# Design review: a minibinder against HypA

The target is the hydrogenase maturation factor HypA from Methanothermobacter thermautotrophicus: MHELSMADAIVRTVIDAAEKNDAVEVLEVTVEIGQLTLLNPEQIEFMLDVLSEGTILEGARFNLEVVPVEIECECGYEGVVEADELDHFAPVIKCPACGGHEFHVRAGRECNVKNIKIEKKD

The starting binder has 69 residues: QRRAELRAKFNRGSRRVPPGEEARQEFYMPDPERGRRIAAAIVRHLEDDWDIRVEIDGNTIRFTFRRKQ

Here is the predicted structure of the unmutated complex.
Amino acid sequence: MHELSMADAIVRTVIDAAEKNDAVEVLEVTVEIGQLTLLNPEQIEFMLDVLSEGTILEGARFNLEVVPVEIECECGYEGVVEADELDHFAPVIKCPACGGHEFHVRAGRECNVKNIKIEKKD
Amino acid sequence: QRRAELRAKFNRGSRRVPPGEEARQEFYMPDPERGRRIAAAIVRHLEDDWDIRVEIDGNTIRFTFRRKQ
């Protein structure tokens, strides 16, 4: 289970960034979540909202963007891999061109803050 | 009320847990005091729809969520 741990890291990152930019309010936070994290976006949203209570983030809008899996395969394929068959458990990742497992994952493991929208005092 | 909206988000994210069944989650929280406050907040937001057992072992917090009928 990673939703709470990931949400906690996100909240801390945003608070640090908001403080460094002298924010008086955080209005919006955009988070990238890779498909390979297997994190449930609705549970992440719940955790983010609970963790934001009593902080500068209280009331902020959280936008979660899902990042697809991309690979670089030894066979030469580079691109997106369908991982959407994972209503069952763990992603089974195969290169769509050769069916092999000799590849580097280029995208799909993200859990990071992409953007924050803040209000500063003039 | 905001608590009802948050509970609905959790319920939607947990729709694959039928009534009477359990989901287990655990995490490591380096600050045990913060971990306890977070656990209390989660219970407070969800207890109307979920029976929740919280087990704290040092820095590890384990939740067992059972959806009420």
């Amino acid at each position: 289970m990673h939703e709470l741990s990931m949400a906690d890291a996100i909240v801390r990152t945003v608070i640090d960034a908001a403080e460094k930019n002298d924010a008086v309010e955080v209005l919006e936070v955009t988070v990238e979540i890779g498909q390979l994290t297997l994190l449930n976006p609705e549970q992440i949203e719940f955790m983010l909202d609970v963790l934001s209570e009593g902080t500068i983030l209280e009331g902020a809008r959280f936008n979660l963007e899902v990042v697809p899996v991309e690979i670089e395969c030894e066979c030469g394929y580079e691109g997106v891999v369908e991982a959407d068959e994972l209503d069952h458990f763990a992603p089974v990742i195969k290169c769509p061109a050769c069916g092999g497992h000799e590849f580097h994952v280029r995208a799909g493991r993200e859990c990071n803050v992409k953007n924050i929208k803040i209000e500063k005092k003039d | 009320q905001r608590r009802a909206e948050l509970r609905a988000k959790f319920n939607r994210g947990s729709r694959r847990v039928p009534p009477g069944e359990e989901a287990r989650q655990e995490f490591y929280m380096p600050d045990p005091e913060r971990g306890r406050r977070i656990a209390a907040a989660i219970v407070r937001h969800l207890e109307d729809d979920w029976d929740i057992r919280v087990e704290i072992d040092g820095n590890t917090i384990r939740f067992t969520f059972r959806r009420k009928q």

The site is mostly helical. Target Met1, Leu4, Phe46, Val50 and Leu51 offer hydrophobic surface, alongside polar Asn40 and Gln43 and acidic Asp8, Glu42, Asp49 and Glu53. The binder meets it with two helices and a small sheet.

All structures and effects described here come from computational prediction, not measurement. Each variant is made from, and compared with, the baseline: the best design up to that point.

## Lysine 9 to leucine and alanine 23 to phenylalanine

Lys9, in the binder's first helix, forms a salt bridge with target Asp49, while Ala23, in its first strand, has no stable contact. With both mutations, predicted affinity rises, and the pair enters the baseline.

Leu9 lies against target Glu42, Glu45 and Phe46, and Phe23 reaches target Met1. Binder Gln25 also gains a hydrogen bond to target Glu3. Added nonpolar contact may explain the gain, but neither mutation can be credited alone.

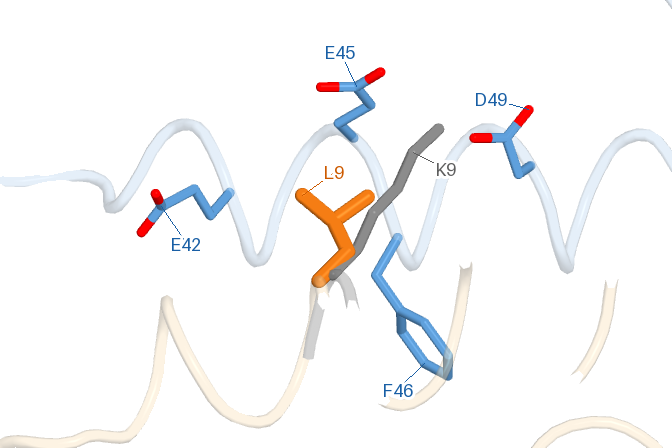
Binder lysine 9 (gray) to leucine (orange), with target Glu42, Glu45, Phe46 and Asp49 in blue. These views use one predicted model apiece and draw its polar contacts as dashes; the discussion ignores those that don't recur across predictions.

## Leucine 6 to asparagine

Leu6, in the binder's first helix, rests against target Phe46 and Asp49. Asparagine is predicted to be deleterious, so leucine stays.

Asn6 still touches Phe46 but not Asp49, and binder Gly13 and Gln25 lose hydrogen bonds, although binder Arg16 gains salt bridges. A polar amide is probably a poorer partner than leucine for the aromatic ring.

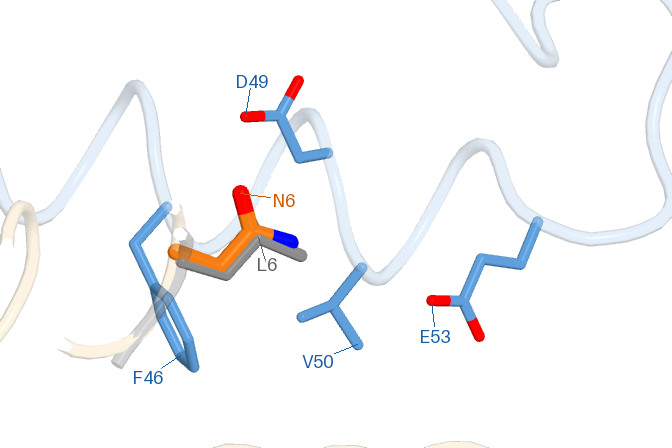
Binder leucine 6 to asparagine, with target Phe46, Asp49, Val50 and Glu53.

## Phenylalanine 27 to alanine

On the binder's first strand, Phe27 contacts target Leu4 and Ser5. Predicted affinity rises slightly with alanine, which is carried forward.

Ala27 still touches Leu4, and binder Met29 now meets target Asp8. Removing the ring may let this edge of the binder settle more comfortably against the target helix.

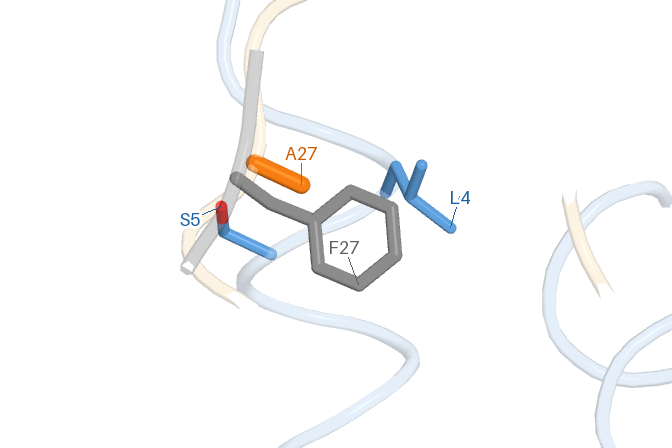
Binder phenylalanine 27 to alanine, beside target Leu4 and Ser5.

## Glutamine 25 to tyrosine

Binder Gln25, on the same strand, touches target Met1 and hydrogen-bonds to target Gln43 and the Leu4 backbone. The mutation is predicted to be slightly deleterious and is not kept.

Tyr25 retains the Met1 and Gln43 contacts but not the bond to Leu4. Binder Phe23 loses Met1, while binder Glu26 gains a backbone hydrogen bond to it. The rigid ring seems only a partial substitute for an amide that can bond to the target's main chain.

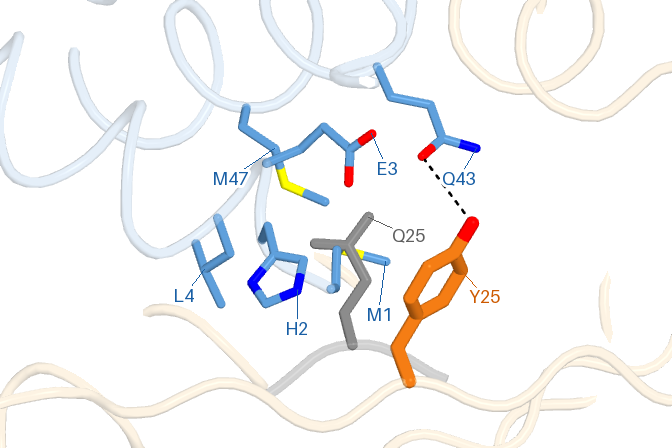
Binder glutamine 25 to tyrosine, with target Met1, Leu4, Gln43 and their neighbors.

## Isoleucine 56 to alanine

Ile56 sits on the binder's second strand and makes no lasting contact with the target. Predicted affinity is essentially unchanged, and the baseline keeps isoleucine.

Ala56 does not engage the target either, which probably explains why trimming this side chain matters so little.

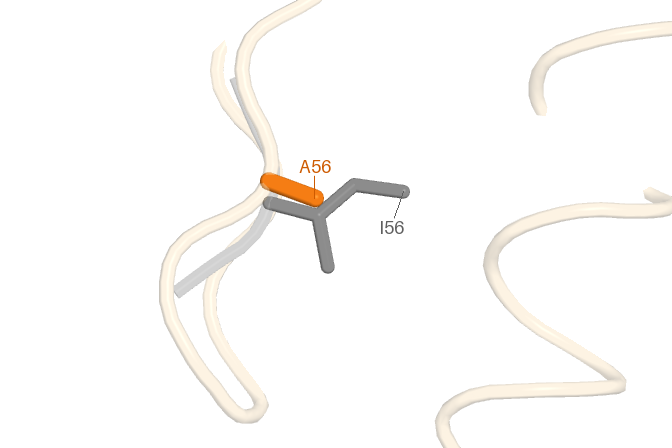
Binder isoleucine 56 to alanine, with no target residue near enough to show.

## Arginine 2 to tyrosine

Arg2, at the start of the binder's first helix, only grazes target Glu58. Tyrosine is predicted to be slightly beneficial and joins the baseline.

Tyr2 hydrogen-bonds to target Glu53. Trading a marginal contact for a defined one, made by a less flexible side chain, plausibly accounts for the small gain.

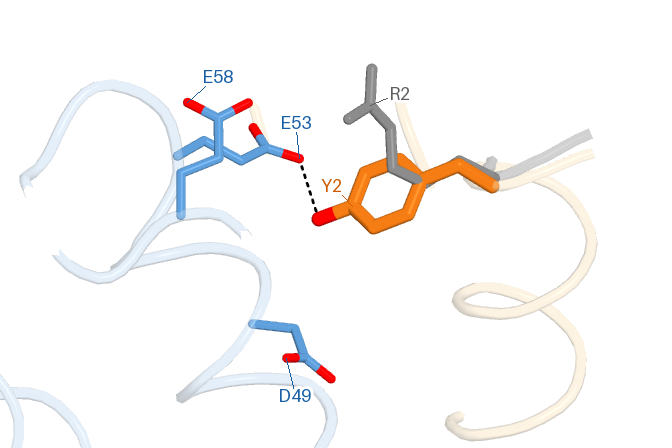
Binder arginine 2 to tyrosine, near target Asp49, Glu53 and Glu58.

## Arginine 12 to lysine and phenylalanine 63 to tyrosine

Binder Arg12, in the first helix, forms a salt bridge with target Glu42, and binder Phe63, on the third strand, leans on target Leu4. Predicted affinity falls, and neither mutation is adopted.

Lys12 and Tyr63 preserve those contacts, but Glu42 loses its hydrogen bond to the binder's Gly13 backbone and its salt bridge with binder Arg15. Binder Gln25 also loses a bond to the target's Glu3 backbone. Lysine may disturb the network around Glu42, or the new hydroxyl may sit poorly near Leu4; this variant cannot separate the two.

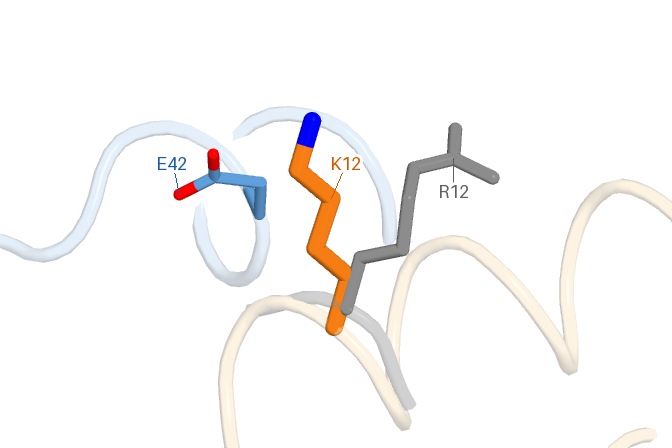
Binder arginine 12 to lysine, beside target Glu42.

## Glycine 13 to lysine

Gly13, in the binder's first helix, hydrogen-bonds through its backbone to target Asn40 and Glu42. With lysine, predicted affinity falls sharply, so glycine remains.

The variant cannot be placed reliably on the target, leaving no contacts to interpret. Glycine probably lets the helix approach closely enough for backbone bonding, with no room for a long side chain.

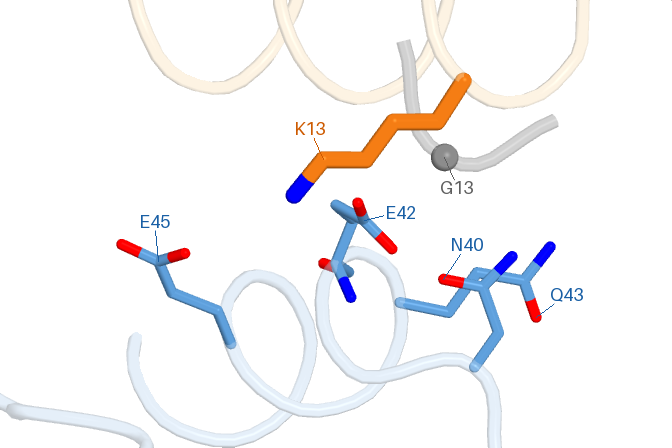
Binder glycine 13 to lysine, with target Asn40, Glu42, Gln43 and Glu45.

## Phenylalanine 63 to leucine

Binder Phe63, the third-strand contact with target Leu4, now changes alone. Leucine is predicted to be beneficial, and this variant becomes the baseline.

Leu63 itself hardly reaches Leu4. However, binder Ile61 now contacts that residue and binder Ile42 meets target Phe46, while the salt bridge from binder Arg44 to target Glu53 disappears. The benefit looks indirect: a smaller hydrophobic side chain may allow its neighbors to fit the target better.

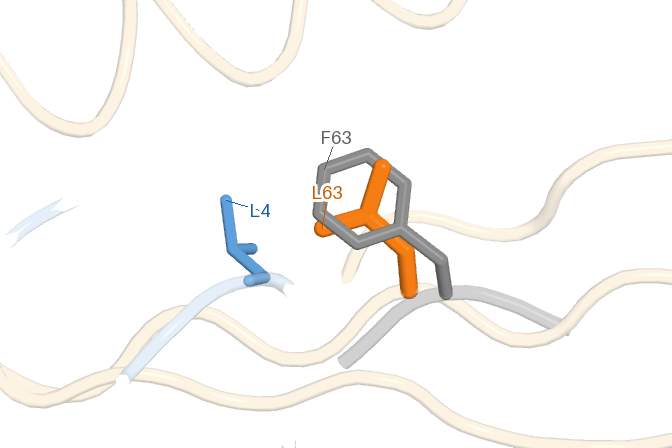
Binder phenylalanine 63 to leucine, near target Leu4.

## Leucine 9 to arginine

Leu9, in the binder's first helix, lies against target Glu42, Glu45 and Phe46. The mutation is predicted to be neutral, and leucine is retained.

Arg9 keeps that packing and adds salt bridges to target Glu45 and Asp49, while binder Tyr2 loses its bond to target Glu53. Arginine's long stem apparently stands in for leucine. Its charge pairs may be offset by the lost bond or by the cost of shedding water.

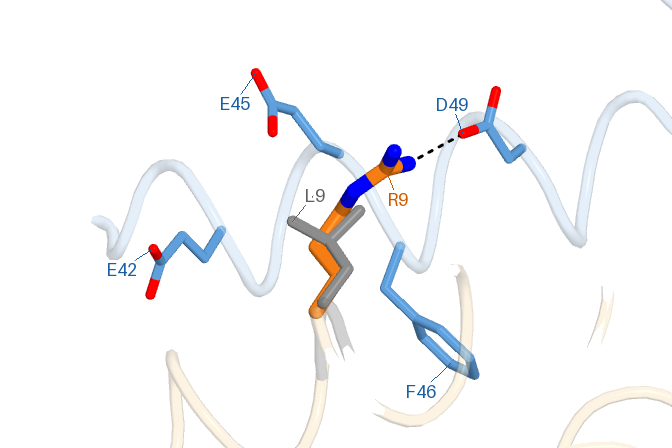
Binder leucine 9 to arginine, with target Glu42, Glu45, Phe46 and Asp49.

## Methionine 29 to lysine

Met29, in the loop after the binder's first strand, touches target Asp8. Lysine lowers predicted affinity and is set aside.

Lys29 forms a salt bridge with Asp8, but binder Ala27 loses contact with target Ser5, and binder Tyr2 loses its bond to target Glu53. Methionine may simply fit this spot better, even though lysine offers the complementary charge.

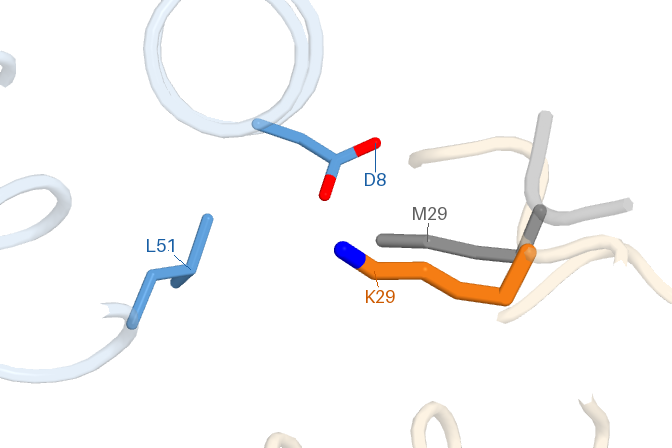
Binder methionine 29 to lysine, with target Asp8 and Leu51.

## Arginine 16 to glycine

Arg16, in the loop after the binder's first helix, rests on target His88 and hydrogen-bonds to it. Predicted affinity holds about level, and the baseline is unchanged.

Gly16 has no persistent target contact, and binder Ser14 loses its bond to target Gln43. Arg16 switches partners from variant to variant, which suggests that its contacts are loose and contribute little.

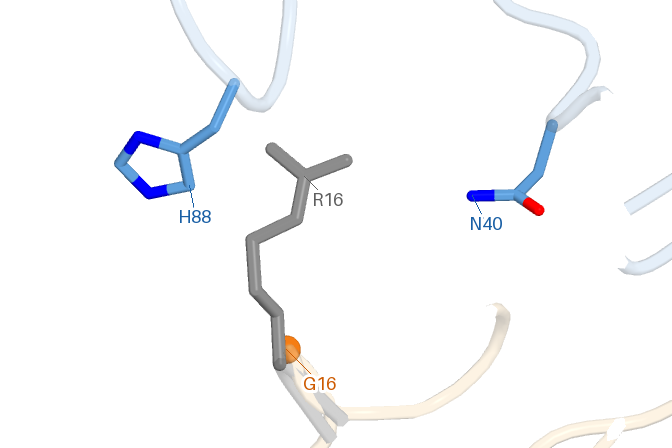
Binder arginine 16 to glycine, near target Asn40 and His88.

## Arginine 34 to tyrosine

Arg34, in the binder's second helix, forms a salt bridge with target Asp8 but also lies near the positive charge of target Arg12. Tyrosine is predicted to be neutral and is not carried forward.

Tyr34 hydrogen-bonds to Asp8. Giving up the salt bridge and relieving the repulsion may roughly cancel.

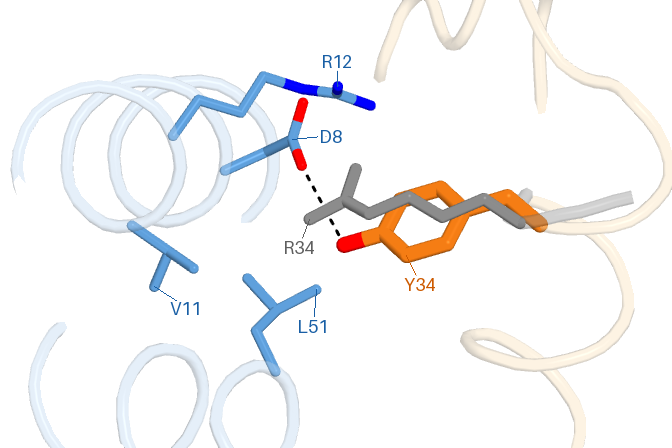
Binder arginine 34 to tyrosine, with target Asp8, Val11, Arg12 and Leu51.

## Glutamine 25 to threonine

In this baseline, Gln25 on the binder's first strand nestles among target Met1, Glu3, Leu4 and Met47. It hydrogen-bonds to target Glu3 and Gln43 and to the backbone of Glu3 and Leu4. Predicted affinity falls with threonine, so glutamine stays.

Thr25 keeps only the packing and backbone bond with Leu4. It is probably too short to reach glutamine's other partners.

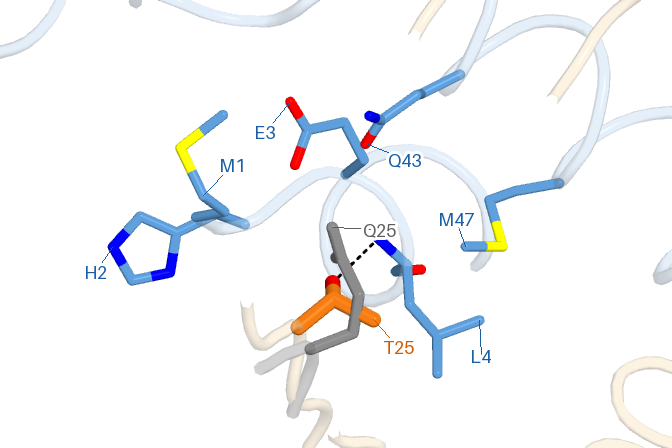
Binder glutamine 25 to threonine, with target Met1, Glu3, Leu4, Gln43 and Met47.

## The final design

The best design combines arginine 2 to tyrosine, lysine 9 to leucine, alanine 23 to phenylalanine, phenylalanine 27 to alanine and phenylalanine 63 to leucine. Its predicted affinity is far above that of the start, and its interface is modeled with confidence.

Final sequence: QYRAELRALFNRGSRRVPPGEEFRQEAYMPDPERGRRIAAAIVRHLEDDWDIRVEIDGNTIRLTFRRKQ

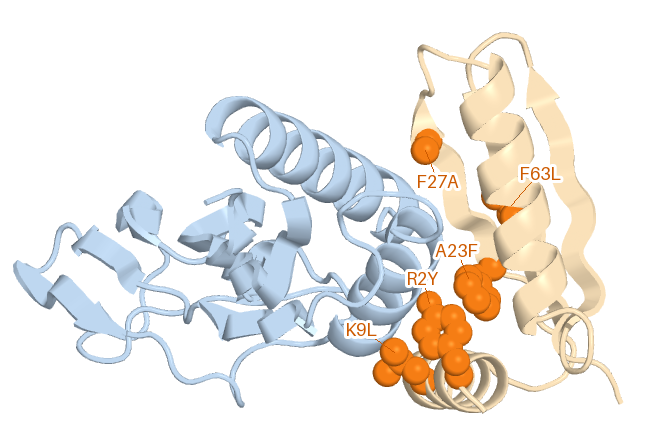
The final complex, with the target pale blue, the binder pale orange and side chains that differ from the start as orange spheres.

## What HypA wants from a binder

The predictions favor hydrophobic cover for target Phe46, supplied by binder Leu6, Leu9, Phe10, Ile42 and Leu46. Only the first two are varied: position 6 prefers leucine to asparagine, while position 9 accepts leucine or arginine. Nearby, they favor glycine at binder position 13, with binder Arg12 and Arg15 pairing with target Glu42.

At the target's N-terminus, the preferred binder has glutamine at 25 for its reach and hydrogen bonds, and alanine at 27 and leucine at 63 in place of aromatic rings near target Leu4. Binder Phe23 covers target Met1, though its separate value is untested. Across the site, binder Tyr2 adds a small predicted gain, probably through target Glu53.

The predictions argue most strongly against a long side chain such as lysine at binder position 13, and also against shortening Gln25 or replacing Met29 with lysine. Binder positions 16, 34 and 56 tolerate the mutations tried. Although the site is acidic, new salt bridges from positions 9 and 29 bring no predicted gain, so close fit appears to matter more than added positive charge.